Mutating a nanobody against Bacillus subtilis NarJ

The target is NarJ, a probable nitrate reductase molybdenum cofactor assembly chaperone from Bacillus subtilis.

Target sequence: MNTTDRQITFSALSCLLSYPDEEWRAELPDWKALIQEIGNRQIREKLLHFFETSASYSPEALIEHYVYTFDFGKKTNMYVTYFNSGEQRERGIELLHLKNTYEQSGFLPTEKELPDYLPLMLEFAAAAEIEAARSVFEKYLSNVRELASRLEKNDSIYAELLHVLLAALENIGVRESVEGAVQA

Starting nanobody, numbered sequentially rather than by an antibody scheme: EVQLVESGGGLVQPGRSLTLSCAASGSTVSAYIMGWYRQAPGKQRELVAAIFRGLIRYADSVKGRFTISRDNAKNSIYLQMNSLRPEDTALYYCARYDPRDDEYAYWGQGTQVTVSS

Predicted complex (target, then binder):
């Protein structure tokens, strides 16, 4: 996946996975135009299909679907470390490491969201050097796969976006991190 | 058709503040990386600050003194410049990046900031 395809794909995913308010809808024509420039046909077509699917919803119905899926959904949460069964201390360490990764690349997260908010991680992966983009997802590839699986089970329109994300991560060479790889 | 119009430059004394504005037309600012660049005489154009959705980037020389912000309703970005120094003297440009290439951008005409006694 070339740099242009990475930047457009991850930026579009960040936007499309965000809360679908009036600002979100106002951005759609720009995103649709940018997505047309993606060289990878399968990614481009899947992203464009999401526009068709979301357009079948009224604005209110789409917001209701989003909130039901990500705010009230069972184990379908935008914070990629949220469902780690590790200790509270371990999640705090992960959040700190993510924040440090952003800052080491010269980026400052706004105070709006925790560092493991998926749309924020996607913004970083679009804007940062490719090695930093890989590093932010290496430890969480299984969490992304689990979220995709849960969205499929719920017949959510957002499952398709998570499949695009998984394909994009594979194309940039993100591999599942194996802690203590010597012991794998 | 994308146009960026900067305003707010001027002559100020060291230690004072200025706010630069950049109004965009022809596209929304929220879908793109938006930034402020500056060019001092005899120097290359350099990044001052950039904003993309939930992430902000500052040059080291301006951290803690400058704040970039975005107002989507006005389709505009701003640069609040506090504690100005003579080395901040430059022509300041607003830029909208194309995600395809961060060297390919729409540029404004620039607004002059002069910090002098």
């Amino acid at each position: 996946m070339n740099t242009t395809d990475r930047q457009i794909t991850f930026s579009a995913l960040s936007c499309l996975l965000s809360y679908p308010d009036e600002e979100w809808r106002a951005e759609l024509p720009d995103w649709k135009a940018l997505i047309q420039e993606i060289g990878n046909r399968q990614i481009r077509e899947k992203l464009l299909h999401f526009f068709e699917t979301s357009a079948s919803y009224s604005p209110e119905a789409l917001i209701e679907h989003y909130v039901y899926t990500f705010d009230f959904g069972k184990k379908t949460n935008m914070y990629v470390t949220y469902f780690n069964s590790g200790e509270q201390r371990e999640r705090g360490i992960e959040l700190l490491h993510l924040k440090n990764t952003y800052e080491q690349s010269g980026f400052l997260p706004t105070e709006k969201e925790l560092p493991d908010y998926l749309p924020l991680m996607l913004e970083f992966a679009a804007a940062a050097e490719i090695e930093a983009a890989r590093s932010v997802f290496e430890k969480y590839l299984s969490n992304v796969r689990e979220l995709a699986s849960r969205l499929e089970k719920n017949d959510s329109i957002y499952a398709e976006l998570l499949h695009v994300l998984l394909a994009a991560l594979e194309n940039i060479g993100v591999r599942e991190s194996v802690e203590g790889a010597v012991q794998a | 058709e994308v146009q960026l119009v900067e305003s707010g430059g001027g002559l100020v004394q060291p230690g004072r503040s200025l706010t630069l504005s950049c109004a965009a037309s022809g596209s929304t600012v929220s879908a793109y990386i938006m930034g402020w660049y500056r060019q001092a005489p005899g120097k290359q154009r350099e990044l001052v600050a950039a904003i993309f959705r939930g992430l902000i980037r500052y040059a080291d020389s301006v951290k803690g003194r400058f704040t970039i912000s975005r107002d989507n309703a006005k389709n505009s970005i701003y640069l609040q410049m506090n504690s100005l120094r003579p080395e901040d003297t430059a022509l300041y440009y607003c830029a909208r990046y194309d995600p395809r290439d961060d060297e390919y951008a729409y540029w404004g005409q620039g607004t002059q900031v002069t910090v002098s006694s």

Every structure and every effect on binding described here is a computed prediction, not a measurement.

The first trial, A31N in the binder's CDR1, is predicted to be harmless but brings no gain. Alanine rests against target W31, whereas asparagine meets target C15 and hydrogen bonds to target E27. Nearby, binder T28 trades its hydrogen bonding from target D30 to E27. The exchanges appear to cancel, and the starting design remains the parent sequence, the one on which new mutations are made.

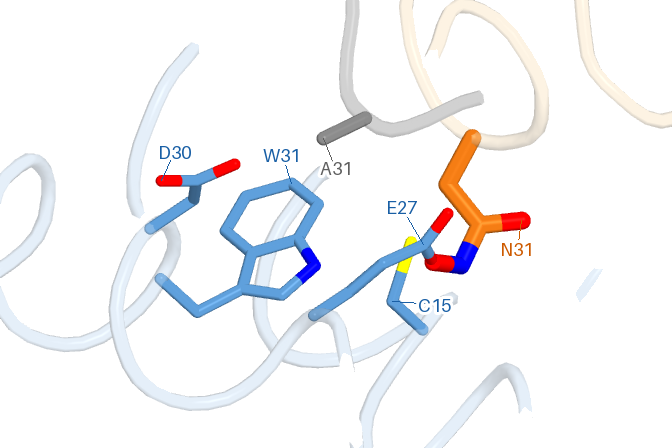
A31N with target C15, E27, D30 and W31, showing the old side chain in gray, the new in orange and target residues in blue. Dashes in these pictures mark polar contacts in a single prediction; a bond that most other predictions lack is treated as absent in the text.

G54N, in CDR2, is predicted to boost binding. Glycine already makes backbone hydrogen bonds to the main chain of target T110 and to target E123. Asparagine keeps these, adds a side-chain hydrogen bond to E123 and lies against target Y117, L120 and E123. It probably helps by filling unused space while offering a donor to the carboxylate. G54N joins the parent sequence.

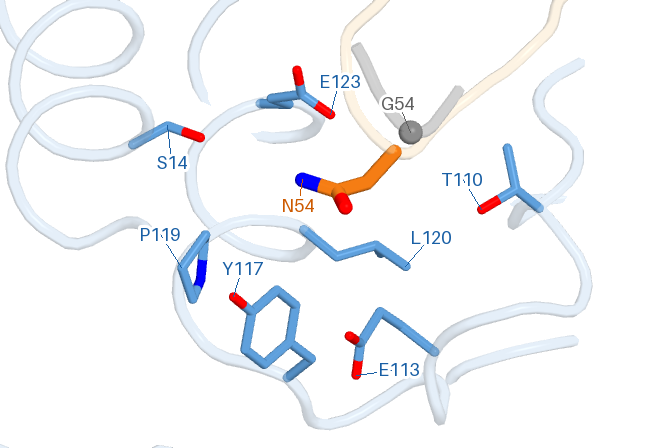
G54N with target T110, Y117, L120 and E123.

The pair N54Q and D98V is computed to be unfavorable and is dropped. The longer glutamine reaches target E111 but gives up the side-chain bond to target E123 and the contact with target L120. In CDR3, valine finds no lasting partner where aspartate grazed target L34. Binder R53 also loses its salt bridge to target E27. Either mutation could be responsible.

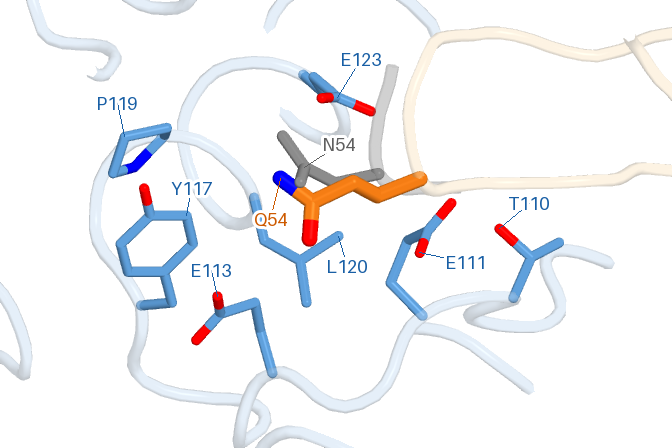
N54Q with target T110, E111, Y117, L120 and E123.

With Y32H and R57N, the modelled interface deteriorates, so neither is kept. Histidine in CDR1 still touches target D30 but lacks the tyrosine's contact with target L34. Asparagine in CDR2 stays against target F107 and adds a hydrogen bond to the backbone of target G106. Reduced nonpolar packing at position 32 is a plausible cause, though the trial does not separate the mutations.

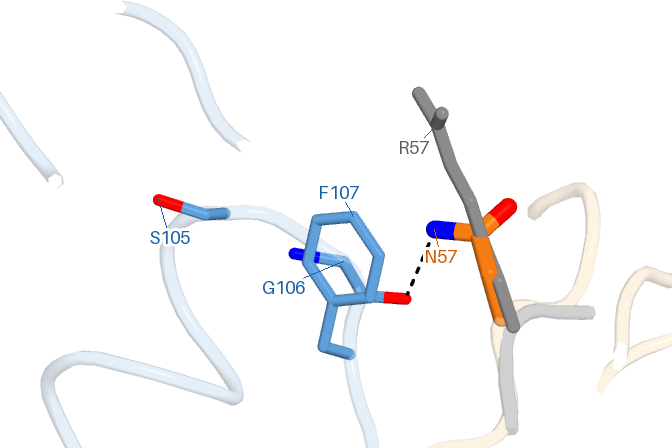
R57N with target S105, G106 and F107.

F52Y leaves predicted binding about where it was. Either ring at this CDR2 position lies against target F107, E123 and A127, and the added hydroxyl finds no hydrogen bond on the target. The ring itself seems to do the work, and the parent sequence keeps phenylalanine.

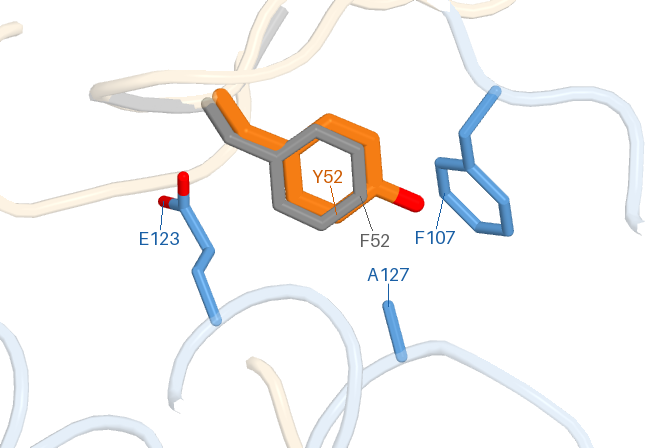
F52Y with target F107, E123 and A127.

D98F is a predicted loss and is set aside. Phenylalanine settles against target L34, which aspartate only brushed, but binder R100 loses its salt bridge to target E37. The contacts do not clearly explain the result. Both trials that put a hydrophobic residue here fare worse, so aspartate may help to shape CDR3.

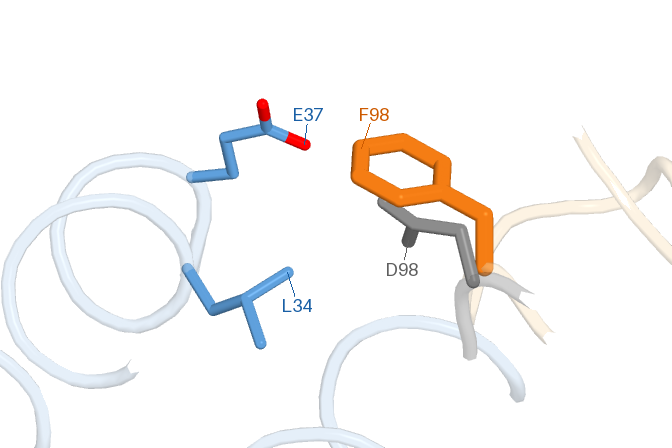
D98F with target L34 and E37.

Together, N54S and R57S are computed to be neutral, and the parent sequence stands. Binder S54 preserves the backbone bonds to target T110 and E123 but lacks the asparagine's packing and side-chain bond. Binder S57 still touches target F107 and gains a hydrogen bond to the backbone of target G106, perhaps in compensation. The salt bridge from binder R100 to target E37 disappears here too, so its loss need not be costly.

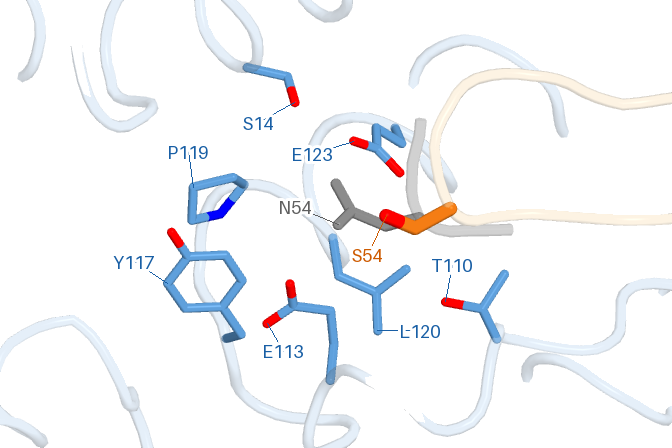
N54S with target T110, Y117, L120 and E123.

A31F is predicted to diminish binding and is not retained. In the parent sequence, alanine only skims target E27, D30 and W31, while phenylalanine presses on all of them and on target L34. Its neighbors pay a price: binder S30 loses its hydrogen bond to target E27, binder Y32 leaves target D30, and framework residue N72 leaves target E23. The rigid ring may be too bulky to fit without displacing the loop.

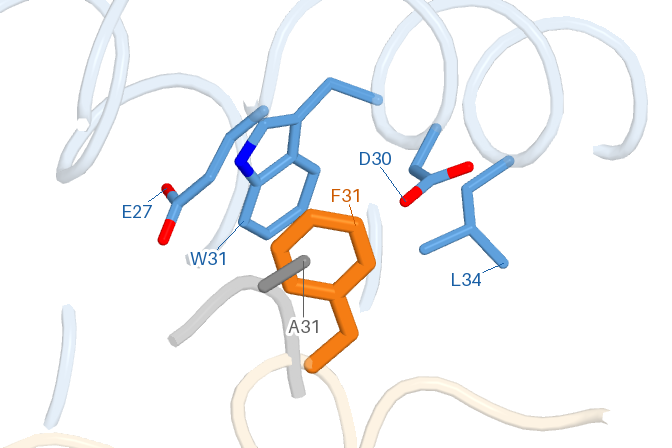
A31F with target E27, D30, W31 and L34.

The CDR2 mutation I56T is predicted to be harmless, without earning a place in the parent sequence. The main-chain hydrogen bond with target L108 persists. Threonine adds a bond to that residue's backbone but gives up the isoleucine's packing against target T110, apparently an even trade.

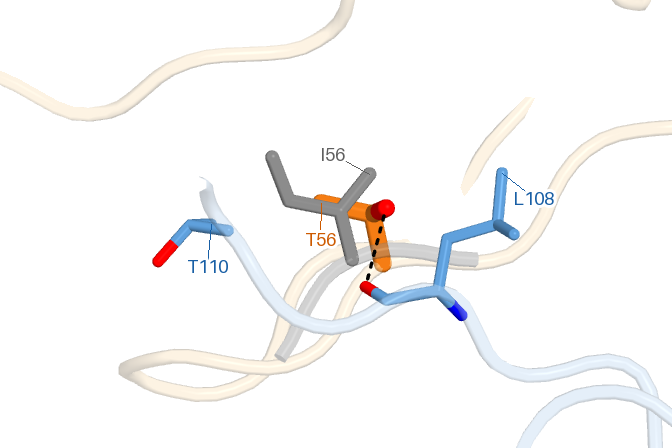
I56T with target L108 and T110.

S30K, in CDR1, is computed to be unfavorable, and serine stays. Its hydrogen bond to target E27 gives way to lysine salt bridges with target E23 and E27, seemingly a good match for this acidic patch. However, binder R70 now sits near the like-charged target K112, and CDR3 loses contacts with target L34 and E37. Accommodating the long side chain may shift the binder at a cost the new ion pairs cannot repay.

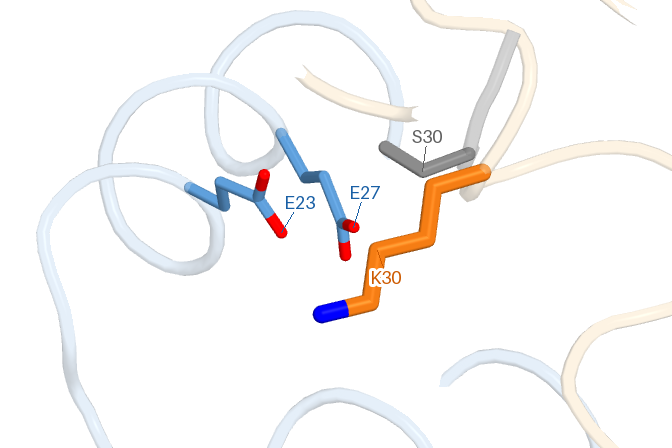
S30K with target E23 and E27.

Combining N54S with R100G is predicted to be harmful, and both are discarded. Serine again keeps only the backbone bonds at position 54. In CDR3, arginine lay along target T4, I8 and E37 and paired with the E37 charge, while glycine scarcely reaches T4 and I8. Since N54S was tolerated alongside R57S, suspicion falls on the lost arginine packing or a more flexible loop.

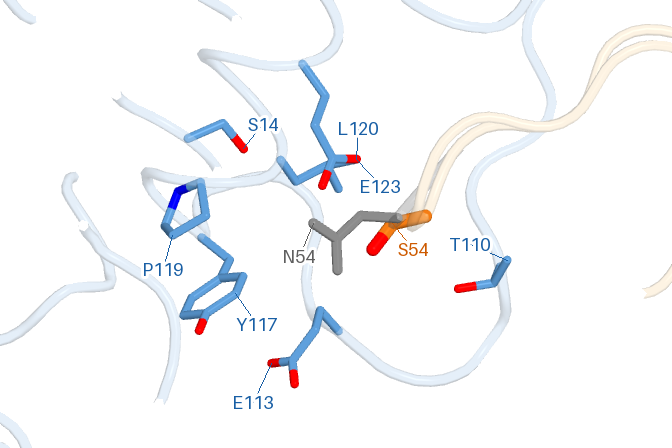
N54S with target T110, Y117, L120 and E123.

N54S with R57K produces no appreciable change in predicted binding, leaving the parent sequence as it is. Serine loses the asparagine's packing, but this time its hydroxyl bonds to target E123. Lysine rests on target F107 as arginine did. Both replacements appear to preserve the main chemistry of their positions.

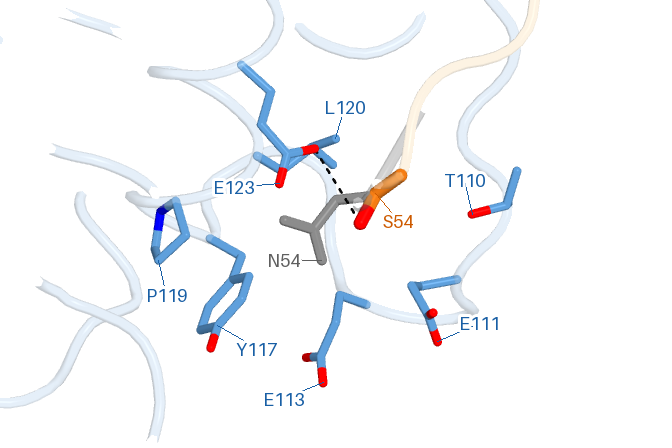
N54S with target T110, E111, L120 and E123.

The modelled interface deteriorates with A31K and E103R, and neither goes forward. Lysine leaves the alanine's site near target W31 for a salt bridge with target D21 and contact with target E23 and E27. Binder S30 and R53 both lose their polar links to target E27. Position 103 in CDR3 has no stable target contact before or after. The lysine may pull CDR1 out of place, although an indirect effect of the charge reversal is also possible.

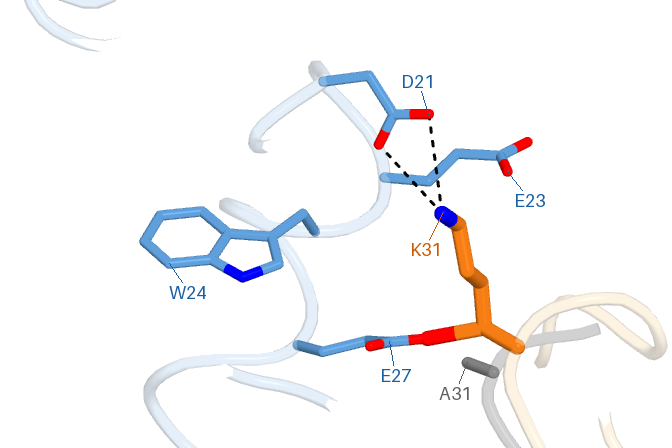
A31K with target D21, E23, W24 and E27, the old binder overlaid on the new pose.

A31L with R57S is a predicted gain, and both enter the parent sequence. Leucine fits against target E27, D30 and W31, which alanine hardly reached, and unlike phenylalanine it spares the contacts of binder S30 and N72. Serine stays on target F107 and bonds to the backbone of target G106. Binder I33, Y97 and D102 gain packing on target A127, Q7 and T3, respectively, although binder R100 loses its salt bridge. R57S earlier belonged to a neutral pair, which points toward leucine without isolating it.

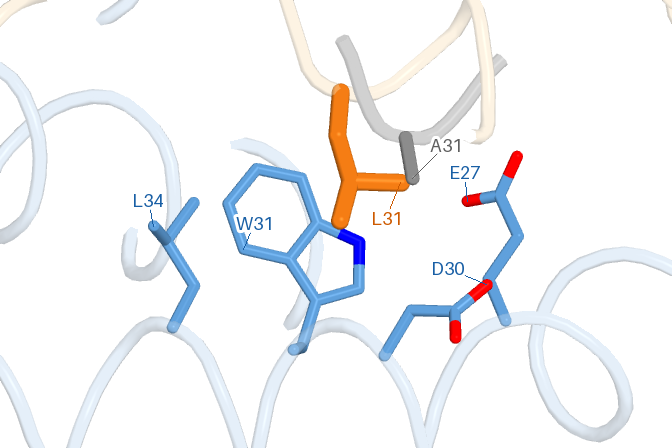
A31L with target E27, D30, W31 and L34.

N54S and D101F together are predicted to be helpful and are carried forward. Serine retains the asparagine's hydrogen bonds to target T110 and E123, while position 101 in CDR3 makes no persistent target contact as either residue. Binder L31 now reaches target L34 and binder F52 meets target A127, but some polar contacts vanish, including the salt bridge from binder R53 to target E123. The contacts leave this gain unexplained.

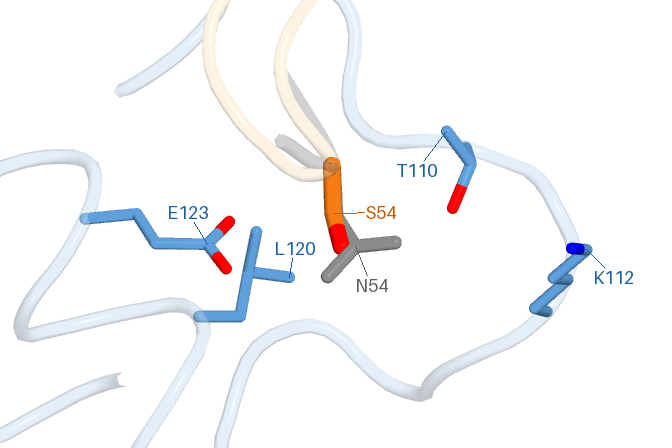
N54S with target T110, K112, L120 and E123.

S54G with I56T is computed to make little difference and is not adopted. Glycine loses the side-chain bond to target E123 but maintains backbone bonding to target T110 and E123. Threonine adds a bond to the backbone of target L108 and touches T110. These additions may offset the missing hydroxyl, or a side chain at position 54 may matter less in this background.

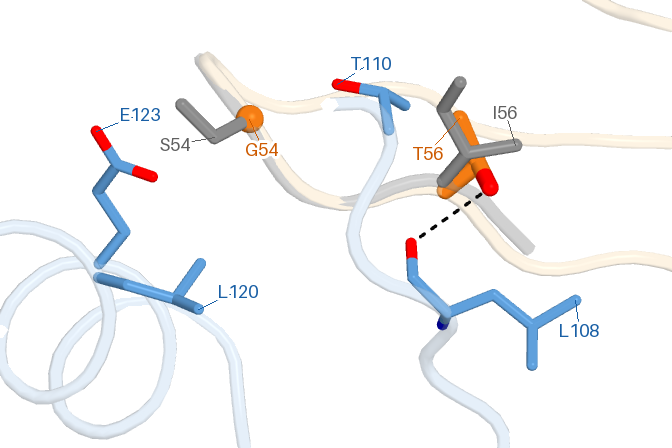
S54G and I56T with target L108, T110, L120 and E123.

With I56V, the modelled interface improves slightly, and valine is kept. The main-chain bond to target L108 remains, and valine nestles against target L108 and T110, packing that isoleucine lacks in this parent sequence. The shorter branched side chain may sit a little more comfortably against the target loop.

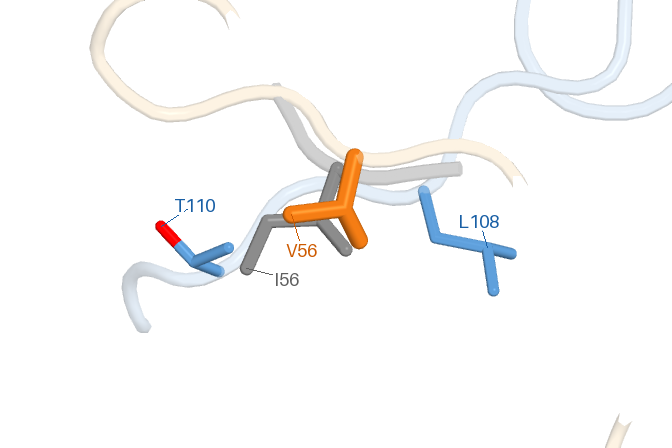
I56V with target L108 and T110.

The best design overall carries A31L, G54S, I56V, R57S and D101F. It is predicted to bind far better than the starting nanobody, and its interface is modelled with confidence.

Final sequence: EVQLVESGGGLVQPGRSLTLSCAASGSTVSLYIMGWYRQAPGKQRELVAAIFRSLVSYADSVKGRFTISRDNAKNSIYLQMNSLRPEDTALYYCARYDPRFDEYAYWGQGTQVTVSS

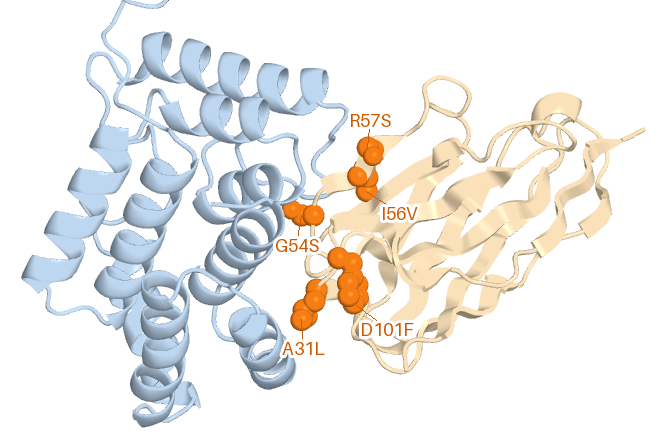
The final complex, with the target in pale blue, the binder in pale orange and side chains that differ from the start as orange spheres.

The predictions favor a binder whose CDR2 backbone, at positions 54 and 56, pairs with the main chain of target T110 and L108. Between them, binder L55 sits among target F107, P109, L120, E123 and F124, and nearby binder R53 pairs with target E27, though neither was varied. An aromatic ring suits binder position 52. Position 54 does well with a compact donor to target E123, such as asparagine or serine, and position 56 with a branched residue, valine by a small margin. Position 57 needs no positive charge.

In CDR1, the predictions favor small hydroxyl residues at positions 28 and 30, facing target D30 and E27, with leucine at 31 against target W31 and tyrosine at 32 against target L34. In CDR3, binder Y97, P99, R100 and D102 rest on target Q7, I8, E37 and T3, respectively, while the role of binder F101 is unresolved. The mutations to avoid are lysine at 30 and phenylalanine at 31 or 98, each of which gains local contacts yet is predicted to diminish binding. Less certainly, because they appear only in pairs, the predictions also disfavor A31K, Y32H, N54Q, D98V and R100G. Overall, they favor side chains that fill the available space while leaving the polar contacts around target E27 in place.